User: The target is the Roadblock/LAMTOR2 domain-containing protein from unclassified Candidatus Bathyarchaeota, possibly just one domain of it: MSREERVLEALKESEDGLTIQEVIRKTGISKTAAIKYLATFKMAGKADFVESGPTRLWRLVTHKRVKKPSGKGGILKSLLRELTERADLTGSAIVKGEGVVLAAVLPKNMDYDKLETLASSLMRAGVRSIELAGMERFEEITVKGSKGRILALNEDGTFLIAFCKPDTMLGSVKLEMEELSKRIREALDSE

The starting design is a 64-residue minibinder: MDVYDELDPEEKKIFDIMAEKVEEFDDPELENILEDWLMFANNPEAFKEIWEEFLKVVKEKRKR

Predicted starting complex, target first:
């Protein structure tokens, strides 16, 4: 049973909720791991807590509660997860400027440093190539490798990046990305 | 998948520092702040404010 499942089971067995110390005792996981999982469950709407002084009593959320989106950053990550699932991607990202990652669903074996370097390289190559060719505005770039493809769309300086499987139908991915880019612009503009 | 996996590299570094202090001090106030920090990871302004609060509390706890 995974650590995440152990925490859920402990909360499920309790009628009145658990303190973090009780979660640790019942599950045997580290305090830091418990904090990560409890925070994850609360953000997903699966758990919440009530406070009594410094003490938080964690419990499962009843099925009558409806979670609201928590903010604009959450909206961007949520949109990327939707794209990644719908298009069966290995990852996706929203990047602005010269490689600033606004949000990402990281591919396997990639970290944010590699993602920033990759995004910066793609943008620089695309912008420079279009500039030298006299083609005005860089709009999109596709890079095909033997084990995957990368598709990046430039929406007025904001880049939406899709990490695709080798056999992915890029036409359908591009359509999903274009549809989503309108929603991304709306989220960014409402700041 | 957990909330840590969705943090950027700088955020993960900050989390690791906070986690170390939470284990060191074994204090509910620091634990609650770390929990709050994770729940606001997508809001850069709140993220910074909660991080600054964490450091302030750590400094106070060291005087004891």
């Amino acid at each position: 049973m995974s650590r995440e499942e152990r925490v859920l089971e402990a909360l499920k067995e309790s009628e009145d909720g658990l303190t973090i110390q009780e979660v640790i005792r019942k599950t045997g996981i580290s305090k830091t791991a418990a904090i990560k999982y409890l925070a994850t469950f609360k953000m997903a709407g699966k758990a919440d807590f009530v406070e009594s002084g410094p003490t938080r009593l964690w419990r499962l959320v009843t099925h009558k509660r409806v979670k609201k989106p928590s903010g604009k950053g959450g909206i961007l990550k949520s949109l990327l997860r939707e794209l990644t699932e719908r298009a069966d991607l290995t990852g996706s990202a929203i990047v602005k400027g010269e490689g600033v990652v606004l949000a990402a669903v990281l591919p396997k074996n990639m970290d944010y440093d590699k993602l920033e370097t990759l995004a910066s390289s793609l943008m620089r190559a695309g912008v420079r190539s279009i500039e030298l060719a006299g083609m005005e505005r860089f709009e999109e770039i596709t890079v095909k490798g033997s084990k995957g493809r990368i598709l990046a769309l430039n929406e007025d300086g904001t880049f939406l990046i899709a990490f695709c499987k080798p056999d992915t139908m890029l036409g359908s991915v591009k359509l999903e990305m274009e549809e989503l880019s309108k929603r991304i612009r709306e989220a960014l503009d409402s700041e | 998948m957990d909330v840590y996996d969705e943090l950027d590299p700088e955020e993960k570094k900050i989390f690791d520092i906070m986690a170390e202090k939470v284990e060191e001090f074994d204090d509910p106030e620091l634990e609650n702040i770390l929990e709050d920090w994770l729940m606001f990871a997508n809001n850069p302004e709140a993220f910074k404010e909660i991080w600054e609060e964490f450091l302030k509390v750590v400094k106070e706890k060291r005087k004891r």

Where does it sit?

Advisor: Mainly along a target helix running from Lys31 to Met43, with Pro54, Arg56 and Trp58 alongside. The binder contacts this site through its N-terminal loop, its first two helices and the loop between them. All structures and binding outcomes here are model predictions, with nothing measured in an assay.

User: What does E35W/M39W do in the first trial?

Advisor: Predicted binding is weaker. In the parent sequence, Glu35 lies against the target's Ile35 and Trp58 and forms a salt bridge with Arg56, while Met39 rests on target Ala39, Lys42 and Met43. The variant has no reliable pose; two bulky rings may crowd this surface.

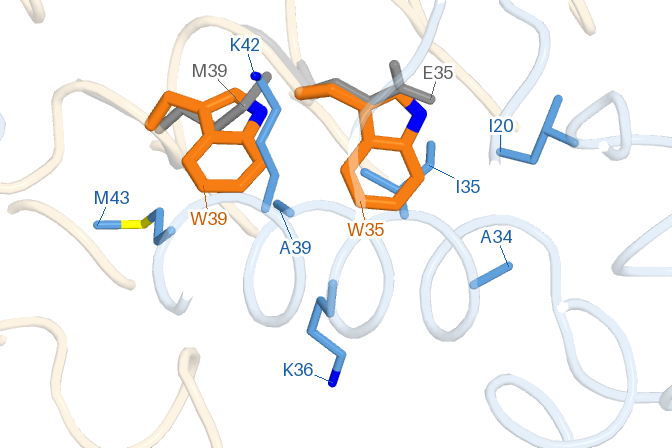
E35W/M39W overlaid on the parent's pose near target Ile35, Ala39 and Met43, with old side chains gray, new ones orange and target residues blue. These views use one predicted model apiece and draw its polar contacts as dashes; some don't hold up in repeat predictions, and the text doesn't count them.

User: And E6R/E23P?

Advisor: Computed binding goes down, and the binder cannot be placed confidently. Glu6 has no steady contact to lose, and Glu23 only grazes target Lys31 and Thr32. Contacts explain little, though proline could distort the first helix.

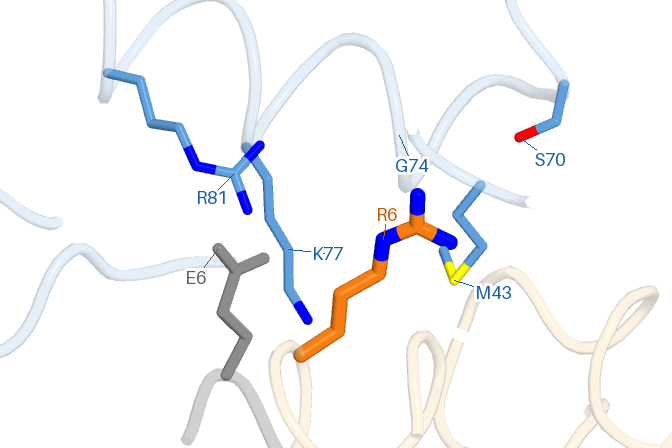
E6R overlaid on the parent's pose near target Met43, Lys77 and Arg81.

User: What about D2T/E31D?

Advisor: The modelled interaction gets much stronger, and this becomes the parent sequence. Thr2 keeps the old contact with target Tyr37 and adds Lys36. The shorter Asp31 leaves target Ile35 but retains the salt bridge to Lys31. The pose shifts, bringing binder Val3 against target Thr40 and letting binder Asp26 hydrogen-bond to Gln21. Better overall seating may explain the gain, but neither mutation can be credited alone.

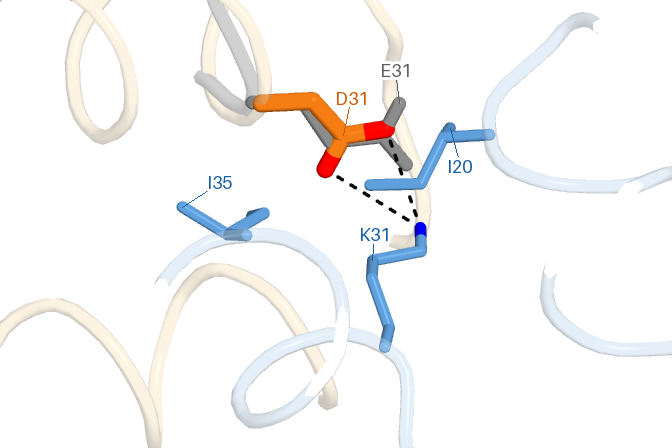
E31D near target Ile20, Lys31 and Ile35, with the old binder overlaid on the new pose.

User: How does V3I/E23D/L38V/N42D fare?

Advisor: It is a much poorer predicted binder. Ile3 keeps valine's contacts with target Thr40 and Met43, and position 42 stays out of contact. But Asp23 loses the hydrogen bond that Glu23 now makes to the backbone of target Thr32. And where Leu38 spans target Ile35, Lys36 and Ala39, valine reaches only Ala39. Shortening these two side chains plausibly loosens the fit.

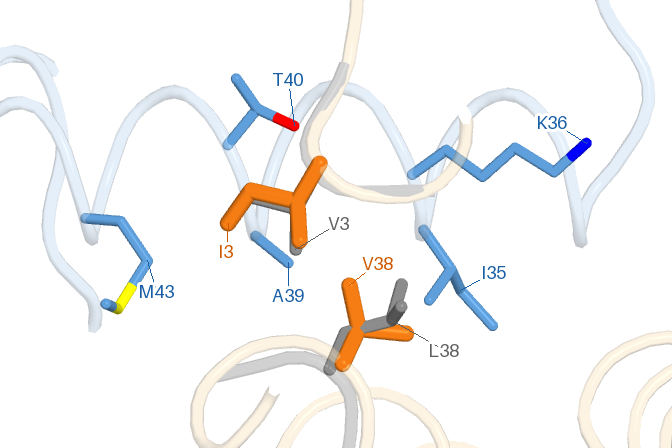
V3I and L38V near target Ile35, Lys36, Ala39, Thr40 and Met43.

User: Next is E23D/D31L/L38A/M39Q.

Advisor: Computed binding drops sharply, with no dependable pose. Leu31 cannot form a salt bridge with target Lys31, Ala38 removes most of a central hydrophobic side chain, Gln39 puts a polar group by target Ala39 and Met43, and position 23 is shortened again. Any of these could contribute.

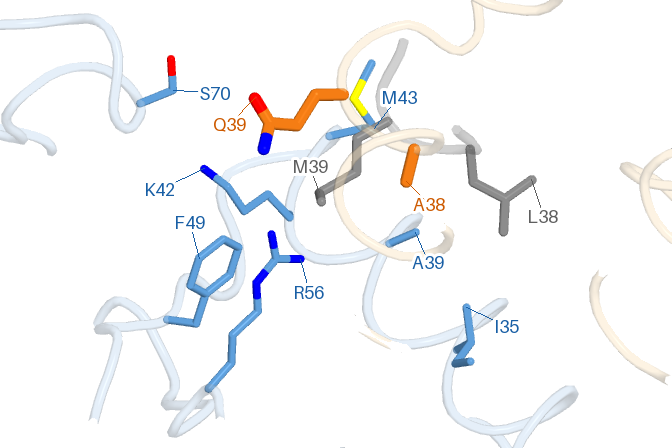
M39Q and L38A overlaid on the parent's pose near target Ile35, Ala39, Lys42 and Met43.

User: What happens with A19L/D31W/E35G?

Advisor: Predicted binding is far weaker, and the pose is uncertain. Leucine adds bulk where Ala19 meets target Thr32. The other mutations remove the acids paired with target Lys31 and Arg56, and glycine may also destabilize the second helix.

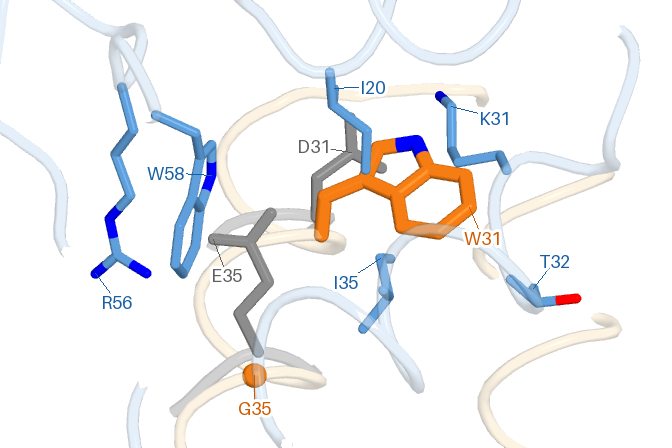
D31W and E35G overlaid on the parent's pose near target Lys31, Ile35, Arg56 and Trp58.

User: And A19G/E35K?

Advisor: This pair is expected to hurt badly, and no confident pose emerges. Gly19 lacks the methyl group that touches target Thr32. Lys35 puts a positive charge where glutamate pairs with target Arg56, so repulsion is a possible cause.

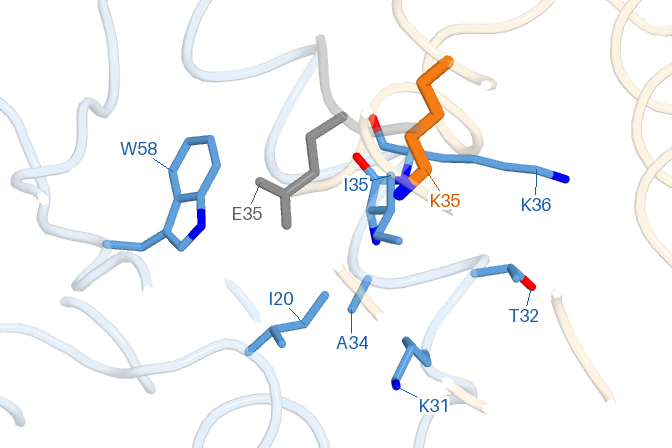
E35K overlaid on the parent's pose near target Lys31, Ile35 and Trp58.

User: What does E35A/N42K/L55M/K61L do?

Advisor: The modelled interaction gets stronger, making this the new parent sequence. Ala35 gives up the salt bridge and only brushes target Ile35, Ala39, Arg56 and Trp58. Positions 42, 55 and 61 have no steady contact before or after. As the pose shifts, binder Ala19 leaves target Thr32, and binder Glu23 and Asn32 lose their hydrogen bonds to the backbones of Thr32 and Pro54.

These losses don't explain the gain, but they show that Glu35's salt bridge is dispensable here. Alanine may fit because it is small, uncharged and helix-friendly, a combination tryptophan, glycine and lysine lack.

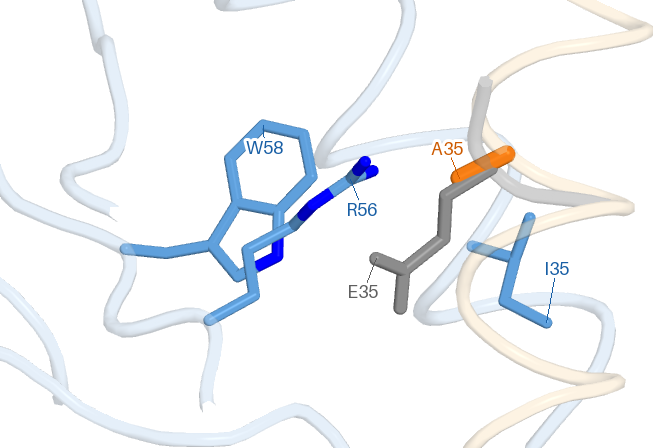
E35A near target Ile35, Arg56 and Trp58, with the old binder overlaid on the new pose.

User: How about E20G/E52R?

Advisor: Predicted binding is about the same, so the parent sequence stays. Neither position, in the binder's first and third helices, steadily touches the target before or after.

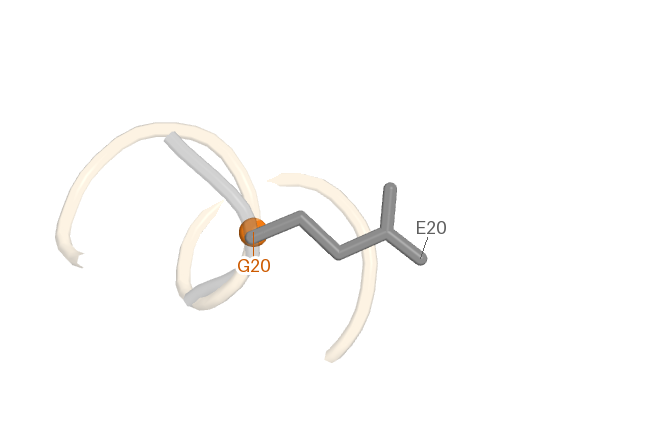
E20G, with no target residue close enough to draw.

User: And D31Y/N32L?

Advisor: The variant is a far poorer predicted binder and has no reliable pose. Tyrosine removes the charge facing target Lys31. Asn32 lies against target Arg56, with a backbone hydrogen bond to it, and nonpolar leucine may suit that setting poorly. The two effects cannot be separated.

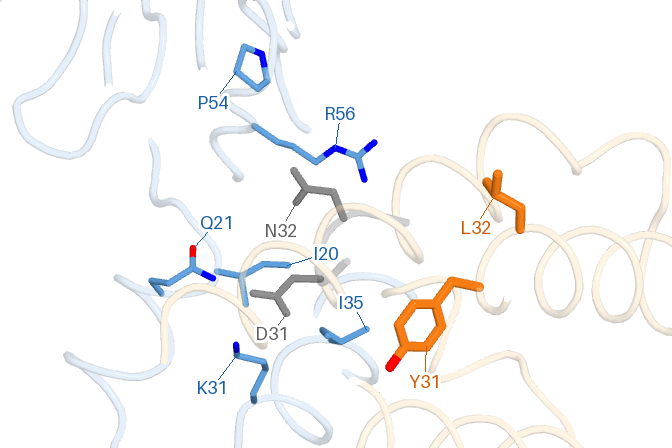
N32L and D31Y overlaid on the parent's pose near target Lys31, Pro54 and Arg56.

User: What comes of E20G/M39I/E49L?

Advisor: Computed binding holds roughly level, and nothing is carried forward. Ile39 loses the contact Met39 now has with target Trp58 but still covers Ala39, Lys42 and Met43, so another medium-sized hydrophobic residue seems to serve. Positions 20 and 49 remain off the interface.

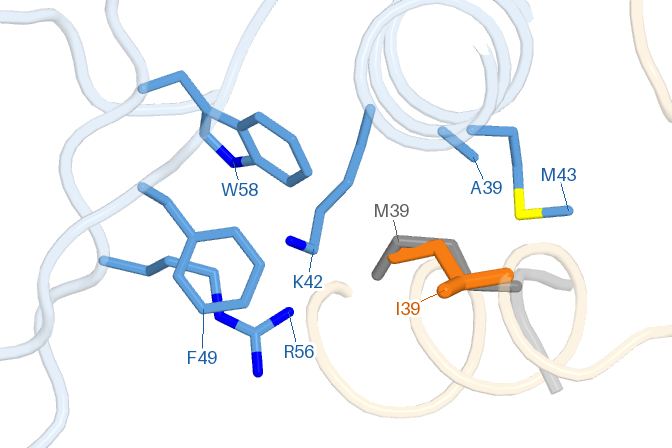
M39I near target Ala39, Lys42, Met43 and Trp58.

User: What about M1H/K59E?

Advisor: The modelled interaction is essentially unchanged, and the parent sequence stands. Met1 grazes target Thr40, whereas His1 grazes target Glu4. Position 59 makes no steady contact with either charge.

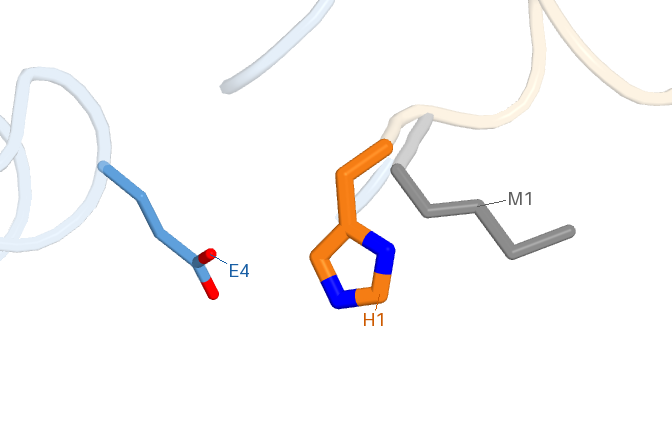
M1H near target Glu4.

User: And E29R/M39I/F47L?

Advisor: Predicted binding is stronger, and all three mutations enter the parent sequence. Position 29 goes from no steady contact to lightly touching target Pro54, and binder Asn32 regains its hydrogen bond to that proline's backbone. Ile39 again keeps target Ala39, Lys42 and Met43 while losing Trp58, and position 47 stays off the interface. Since M39I also appears in a neutral trial, the restored bond is a likelier explanation, though no mutation is isolated.

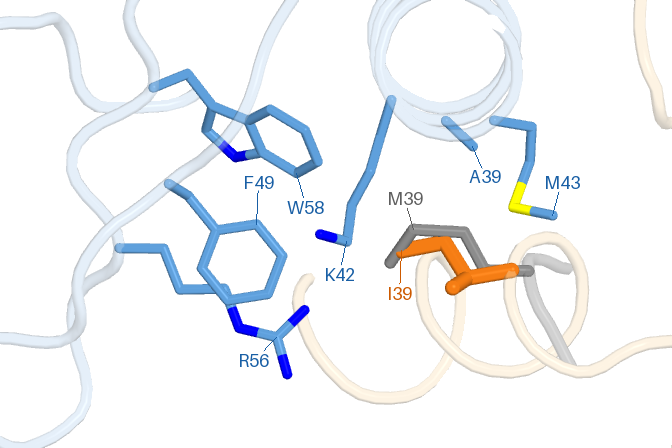
M39I near target Ala39, Lys42, Met43 and Trp58.

User: How does K21Y/E23D/K56R compare?

Advisor: Computed binding barely moves, so the parent sequence is kept. Binder positions 21 and 56 have no steady contacts. Glu23 by now only skims target Lys31 and Thr32, and Asp23 skims Thr32, so this time shortening it costs no hydrogen bond.

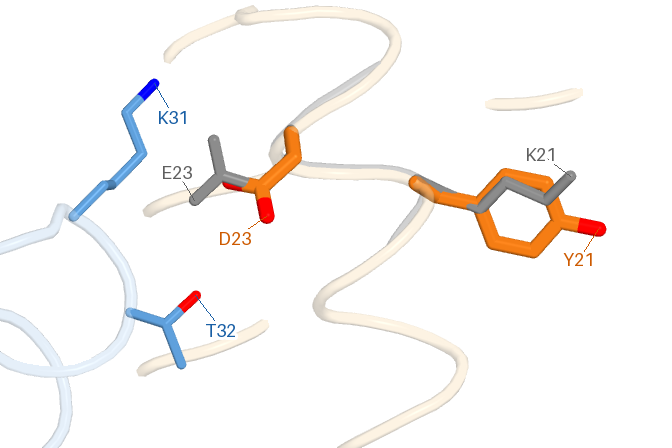
E23D and K21Y near target Lys31 and Thr32.

User: What does V22Y/D31Q/D36E do?

Advisor: The modelled interaction gets much weaker. Tyr22 adds target Ile35 to valine's contact with Lys31, and Glu36 preserves the salt bridge to target Arg56. However, neutral Gln31 trades the Lys31 salt bridge for contact with target Ile20, and binder Asn32 loses its hydrogen bonds to Pro54 and Arg56. Those polar losses probably outweigh the added packing.

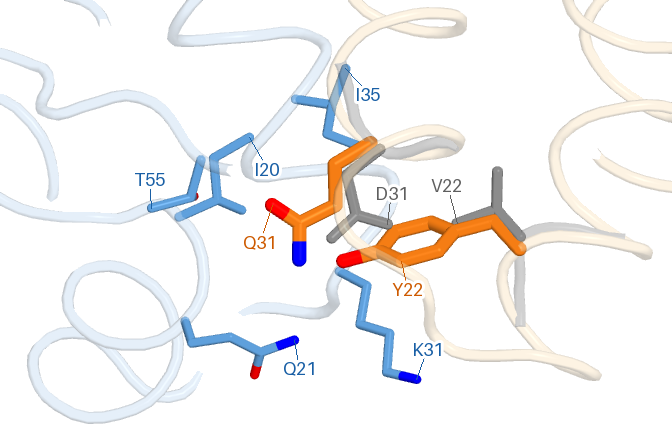
D31Q and V22Y near target Ile20, Lys31 and Ile35, with the old binder overlaid on the new pose.

User: Which design is best overall?

Advisor: The one carrying D2T/E29R/E31D/E35A/M39I/N42K/F47L/L55M/K61L. It is a far better predicted binder than the start, with a confidently modelled interface: MTVYDELDPEEKKIFDIMAEKVEEFDDPRLDNILADWLIFAKNPEALKEIWEEFMKVVKELRKR

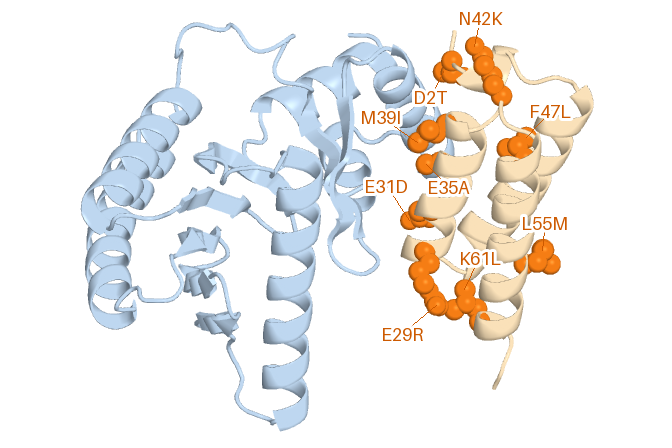
The final complex, with the target pale blue, the binder pale orange and side chains that differ from the start as orange spheres.

User: What does this target want from a binder?

Advisor: The predictions favor hydrophobic packing along the target helix, flanked by acids. Binder Leu34 and Leu38 cover target Ile35, with Leu38 extending to Lys36 and Ala39, and isoleucine or methionine at 39 meets Met43. Binder Thr2, Val3, Tyr4 and Phe15 add packing between target Thr32 and Met43, and Val3's backbone hydrogen-bonds to Thr40. Binder Asp26 and Asp31 pair with target Lys31, Asp36 pairs with Arg56, and Asn32 supplies hydrogen bonds to Pro54 and Arg56. Alanine suffices at binder position 35.

The predictions argue against losing the acid at binder position 31, shrinking Leu38, making position 32 hydrophobic, or putting tryptophan, glycine or lysine at 35. Every trial combines mutations, so these preferences for individual positions remain inferences.